# Shaping a minibinder for a Serratia NIPSNAP protein

Let us begin with a valine. It sat near the end of a helix in our target, a NIPSNAP family protein from Serratia, and both the N-terminal loop and the last helix of an 83-residue starting binder converged on it.

The target sequence: MTQVVEILQYRLKAGSGERFHTIMQEHSVPLHNQAGLVVLEYGLSLHASDAYYLMRLFDGVDEMEQVLHHFYHSSAWRAGPRAEIVALIEESHRVVLPYKNGTLPLVD

The starting binder: SISFPPEDYYLTREAEKLSDEEVRAMSEEEMYRLVVEEKNYSVIAALIKSGNLDLARRVLDEAGSGEETDYLKEIVEIYKAKQ

This is the structural model for those sequences.
């Protein structure tokens, strides 16, 4: 079993970075934790005010897709932060990398 | 077109199952049959991605209530409001 880290980079609606981060801190990440998903890191990117990142850990690509499908179909997500999160993300990019004992082969 | 956020990468994968030519050649009745008879939501994902939100909603309404159809109706309404 090889763990993977999913790394997401968002371009957000102009001026929304702080609002988006508040939603992540107060709603999205708590819901992830309650559902047993592992959020490794998240936050505003240092290079731009409306650039955001999210790093999540899974036990493989297939498990990642299955767990995320169930999470995003959950009533807690759909009745919670989904609508505003989707509205604020203008663009999203994804890379999925092998994760080995806390080593992140990430290059910006 | 619509760039799907990561919670909707499932929709990206579904949309890739159909070519643009295949979708353009489908009647609304054929789309309905895929959804209702086959539980195949690839056509809905393709319509959402191409911005055909009214058609996607119409086919979903014809399919009625269900877990995935309700989920997709909600997604369509979010993207319509975003326009």
């Amino acid at each position: 079993m090889t763990q993977v880290v999913e790394i997401l980079q968002y371009r957000l609606k102009a001026g929304s970075g702080e609002r988006f981060h508040t939603i992540m801190q107060e709603h999205s990440v708590p819901l992830h934790n309650q559902a047993g998903l592992v959020v490794l890191e998240y936050g505003l990117s240092l290079h731009a005010s409306d650039a955001y990142y999210l790093m999540r850990l899974f036990d493989g690509v297939d498990e990642m897709e299955q767990v995320l499908h169930h999470f995003y179909h959950s009533s807690a997500w759909r009745a919670g932060p989904r609508a505003e999160i989707v509205a604020l993300i203008e663009e999203s990019h994804r890379v999925v990398l092998p994760y080995k004992n806390g080593t992140l082969p990430l290059v910006d | 077109s619509i760039s799907f956020p990561p919670e909707d990468y499932y929709l990206t994968r579904e949309a890739e199952k159909l070519s643009d030519e295949e979708v353009r050649a489908m009647s609304e009745e054929e789309m309905y049959r895929l959804v209702v008879e086959e539980k195949n939501y690839s056509v809905i994902a393709a319509l959402i991605k191409s911005g055909n939100l009214d058609l996607a909603r119409r086919v979903l309404d014809e399919a009625g209530s269900g877990e995935e159809t309700d989920y997709l109706k909600e997604i369509v309404e979010i993207y319509k409001a975003k326009q």

That valine was the target's V86. Nearby, binder helix 6 faced target H73, R78 and R82, while helix 1 reached target E65, H69 and R94. Every structure and binding outcome here came from computation, and none was measured. Each variant was compared with the parent sequence, the best design up to that point.

## 1. Y10F/M26L/S42A/K82R

Binder Y10 rested against target H69 and H73, and binder K82 hydrogen-bonded to the backbone of target V86 and I89. M26 and S42 had no lasting target contacts. After these substitutions, the binder was predicted to bind far more loosely. No reliable pose emerged, and no single change could be blamed.

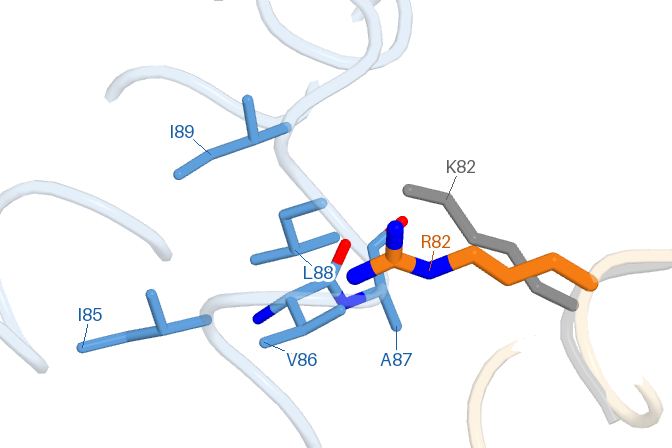
K82R laid onto the parent's pose near target V86, A87 and I89, with the old side chain gray, the new one orange and target residues blue. These views use one predicted model apiece and draw its polar contacts as dashes; the text follows the consensus of the predictions, so the two can differ.

## 2. K82M

Besides its backbone hydrogen bonds, binder K82 touched target A87. Predicted affinity after K82M was reduced. Methionine kept the A87 contact but lost the hydrogen bonds, suggesting that lysine's amino group mattered. Carbonyls at the end of a helix often welcome a positively charged donor.

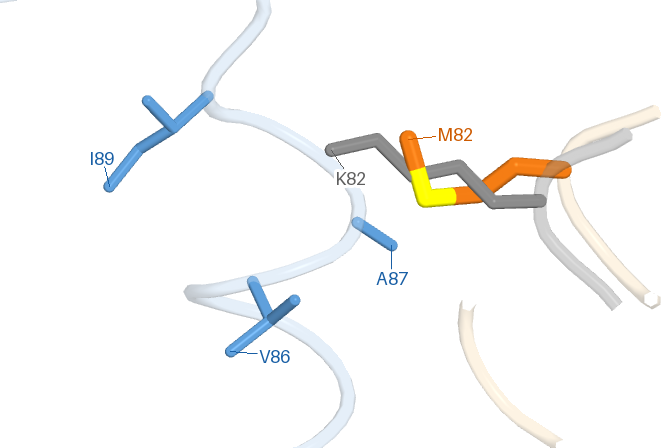
K82M beside target V86, A87 and I89.

## 3. Y9I/R13Q/E68Y/K82L

Binder Y9 lay against target L8 and R94 and hydrogen-bonded to S92. Binder R13 paired with target E65, E68 bonded to target H73, and K82 held the target backbone. Modelled affinity stood far below the parent's, without a dependable pose. Removing so many polar partners together probably contributed.

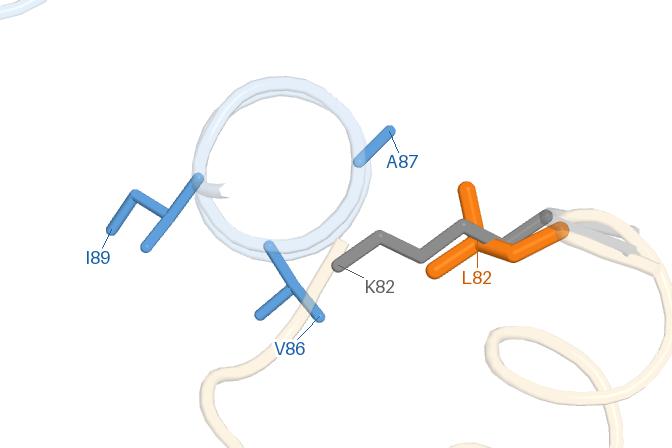
K82L laid onto the parent's pose beside target V86, A87 and I89.

## 4. R13N

Binder R13 formed a salt bridge with target E65. The R13N variant brought a predicted affinity loss. Short, neutral asparagine only grazed E65. Binder E7 gained a salt bridge to target R82, but that apparently did not compensate.

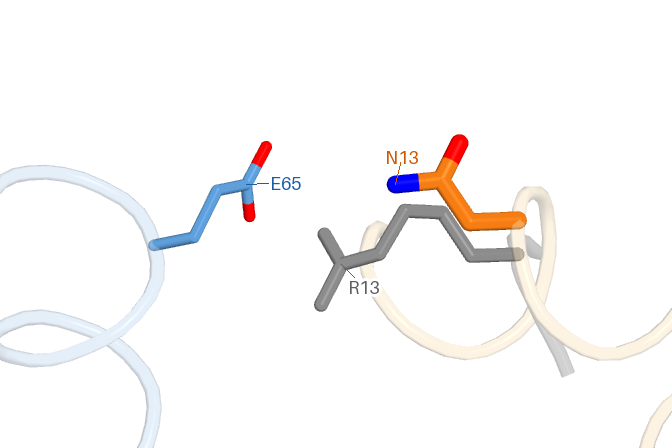
R13N opposite target E65.

## 5. K82F

This variant also replaced the lysine bonded to the backbone of target V86 and I89. After K82F, the binder was expected to bind much more weakly, and it found no credible pose. Like methionine, phenylalanine cannot donate those bonds, and its rigid ring may have been harder to accommodate.

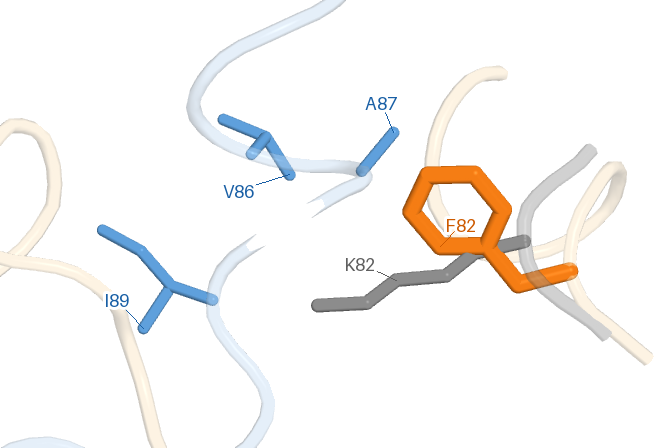
K82F near target V86, A87 and I89.

## 6. P6H

Binder P6 nestled against L8 and Y10 on a target strand. Computed affinity after P6H fell. Histidine instead touched and hydrogen-bonded to target Y72, while helix 6 lost contacts with target A83, V86 and A87. A compact, rigid proline probably seated the loop better.

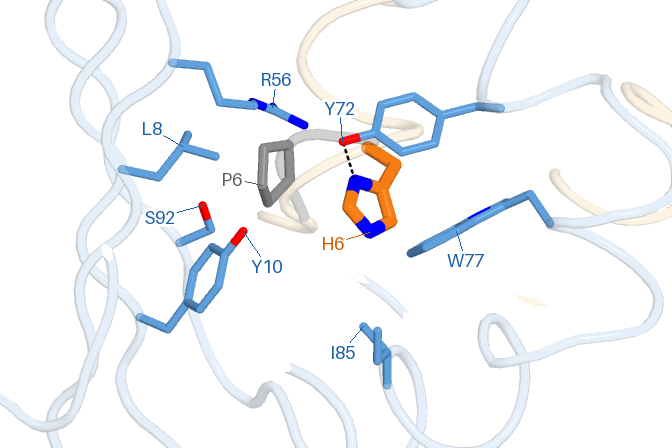
P6H among target L8, Y10, Y72 and W77.

## 7. I78L

Binder I78 leaned on target R82, A83 and V86. With leucine there, predicted affinity stood above the parent's, and I78L was carried forward. Leucine touched the same residues, so its contacts alone did not explain the gain. It favors helices more than isoleucine and may have adjusted the fit, since binder F4 gained a backbone hydrogen bond to target S92.

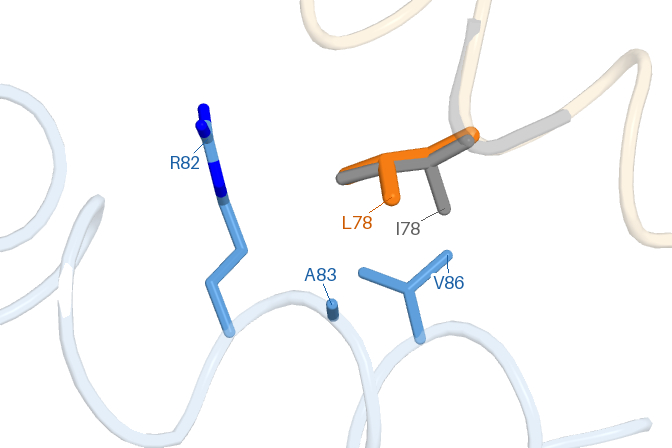
I78L against target R82, A83 and V86.

## 8. F4M/Y9L/R13E/E74S

Binder F4 and Y9 both bonded to target S92, with Y9 also touching L8 and R94. Binder R13 paired with target E65, and E74 with target R78 and R82. The variant showed a large predicted affinity loss. The pose shifted: M4 and S74 made no stable contact, L9 met target L68, and E13 bonded to target H69. Losing salt bridges on both helices was a plausible cause.

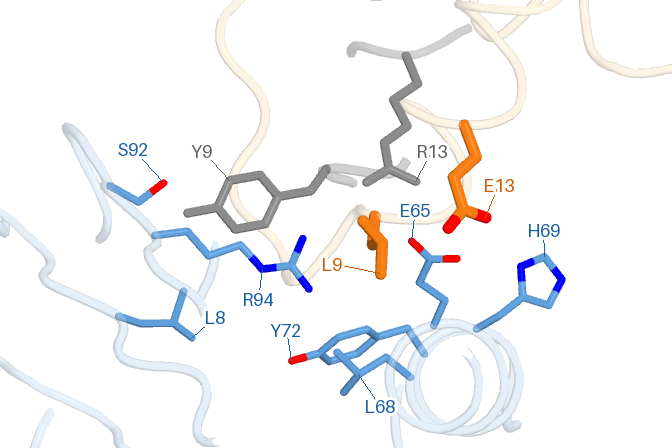
Y9L and R13E near target E65, L68, H69 and R94.

## 9. E7A/Y10M/E68Q/I75N

Binder E7 touched target Y72 and R82 and bonded to W77. Binder Y10 lay against target H69 and H73, E68 bonded to H73, and I75 brushed target R82. After these substitutions, the binder was modelled as binding far more loosely. A7 kept only Y72 and M10 disengaged, although Q68 retained its bond and N75 gained one to target R82. The lost packing may have outweighed that addition.

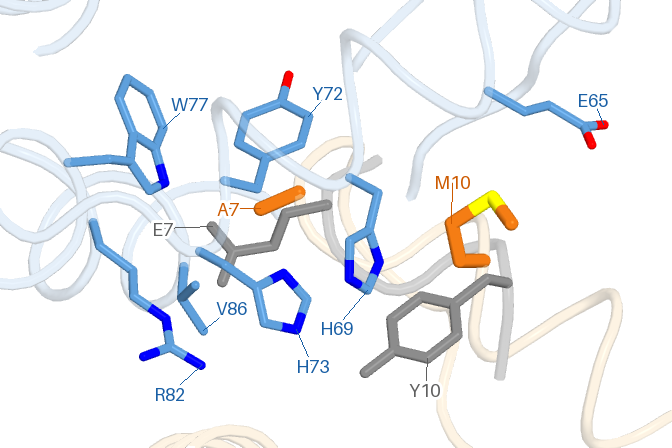
E7A and Y10M near target H69, Y72, H73 and W77.

## 10. P6G/Y9F/E68P/E74K

Binder P6 and Y9 contacted the target's strands, E68 bonded to target H73, and E74 paired with target R78 and R82. Predicted affinity dropped sharply, and no trustworthy pose remained. A proline in helix 6 and a lysine facing arginines were both suspects, though neither was tested alone.

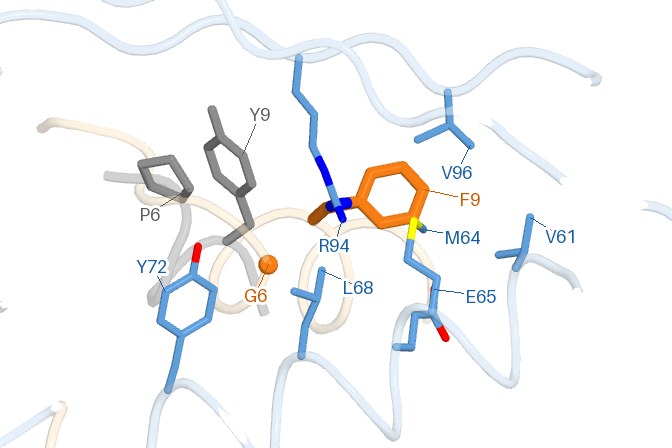
Y9F and P6G with target E65, L68, Y72 and R94.

## 11. E7R/Y9E/Y71W/K82M

Binder E7 engaged target Y72, W77 and R82, and Y9 reached target L8, S92 and R94. Y71 lay along target H73 and R78, while K82 held the target backbone. Expected affinity stood far below the parent's, with no convincing pose. K82M had been unfavorable alone, and the other changes probably compounded it.

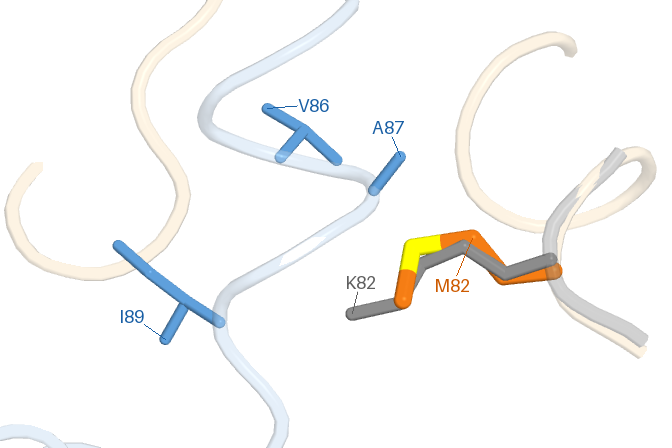
K82M laid onto the parent's pose by target V86, A87 and I89.

## 12. E67N

Binder E67, in helix 6, had no consistent target partner. The E67N variant gave a predicted affinity gain and became the parent sequence. Asparagine hydrogen-bonded to target R78. Glutamate might seem the natural partner for arginine, but the shorter amide apparently suited the geometry better.

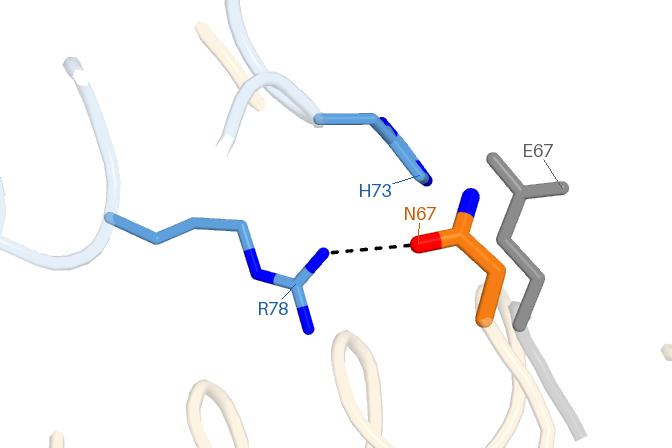
E67N near target H73 and R78.

## 13. P5L/V43I/N52R/E62R

Binder P5 only skimmed target V86, I89 and S92, and the other three residues made no steady contact. After these substitutions, the binder was predicted to bind more tightly, and all four were kept. L5 settled against target V86, binder F4 reached V86 and I89, and binder S3 made a backbone-to-backbone hydrogen bond with target S92. P5L, the only change at the interface, was the likeliest contributor, but no variant isolated it.

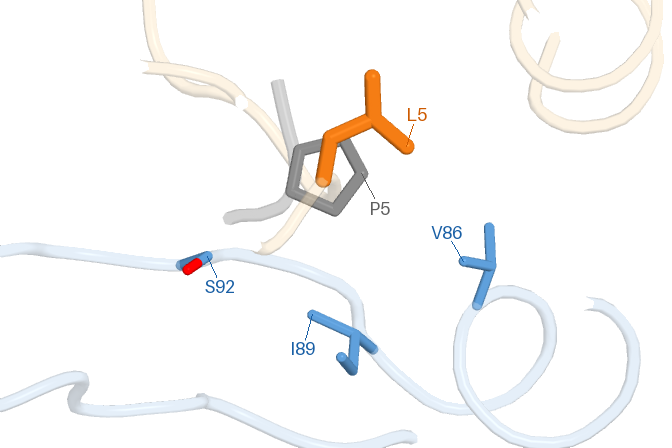
P5L beside target V86, I89 and S92.

## 14. R13K/N67L/E68Q/E74D

Binder R13 and E74 made their salt bridges, N67 bonded to target R78, and E68 to target H73. Computed affinity after these substitutions was greatly reduced. Yet K13 and D74 kept the salt bridges, and Q68 its hydrogen bond. L67 lost the bond to target R78 and some packing disappeared, but the contacts did not fully explain so large a drop.

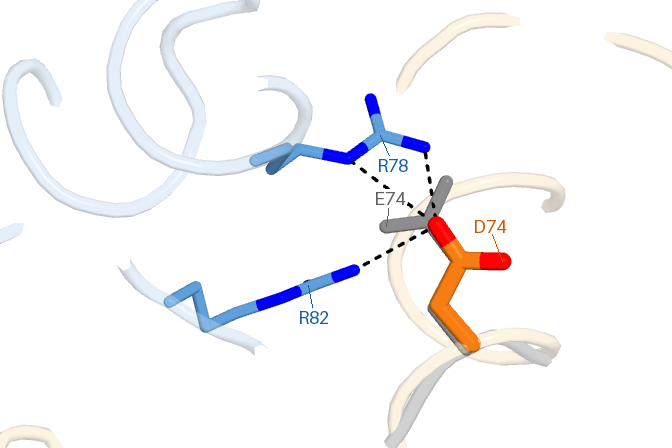
E74D facing target R78 and R82.

## 15. I75D

Binder I75 made only glancing contact with target R82. With aspartate there, predicted affinity stood far below the parent's. D75 formed a salt bridge with target R82, but the pose moved, and binder S3 and F4 lost contacts with target S92, V86 and I89. Isoleucine may have supported the binder's own packing, which would also fit the poor showing of the variant containing I75N.

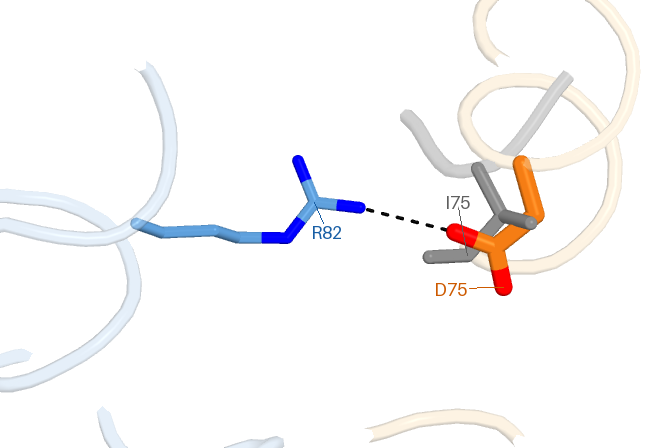
I75D next to target R82.

## 16. I2L/K39D/N67E/K82R

Binder I2 and K39 had no regular target contacts. N67 bonded to target R78, and K82 to the backbone of target V86, A87 and I89. The variant showed a predicted affinity loss. L2 touched target E91, and the new arginine bonded to the target backbone and paired with E90. However, E67 lost target R78 and binder L78 lost target V86. Undoing E67N probably accounted for part of the decline.

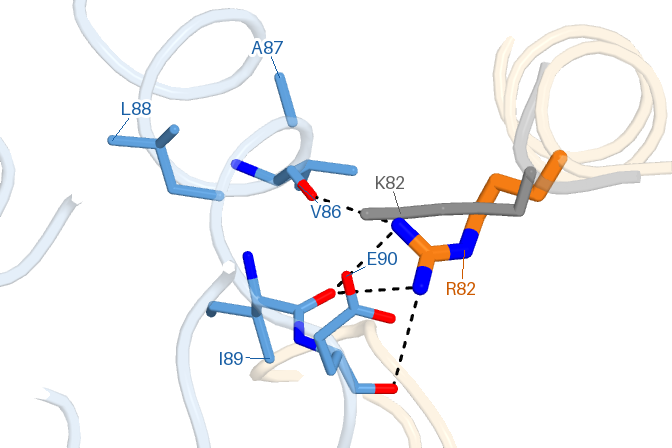
K82R near target V86, I89 and E90.

## What this target wants

The best design was variant 13, carrying P5L/V43I/N52R/E62R/E67N/I78L. Its modelled interface was confident, and its predicted affinity far exceeded that of the starting binder.

The final sequence: SISFLPEDYYLTREAEKLSDEEVRAMSEEEMYRLVVEEKNYSIIAALIKSGRLDLARRVLDRAGSGNETDYLKEIVELYKAKQ

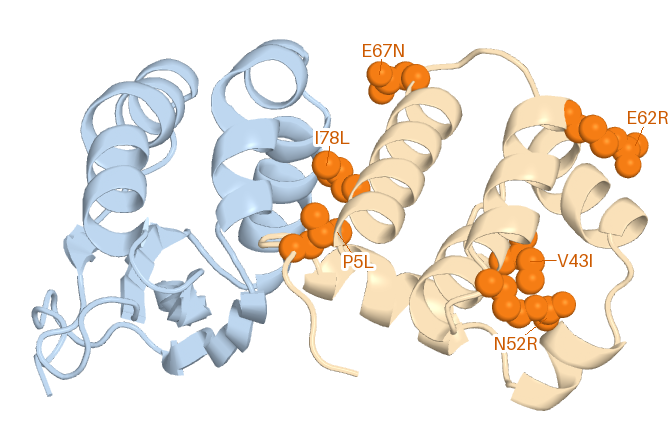
The final complex, with the target pale blue, the binder pale orange and side chains that differ from the start as orange spheres.

The predictions favored hydrophobic cover for target V86, supplied by binder F4, L5 and L78, with lysine at binder position 82 bonding to the neighboring backbone. They favored a compact proline at position 6, and arginine at 13 opposite target E65. Target R78 and R82 were best met by binder N67 and E74, and target H73 by binder E68. Binder tyrosines 9, 10 and 71 lay against target L68, H69 and H73 respectively, although none was tested alone.

The predictions disfavored hydrophobic residues at binder position 82, a short neutral residue at 13, histidine at 6 and aspartate at 75. They also disfavored replacing several established contacts at once, or gaining a salt bridge at the expense of the surrounding fit.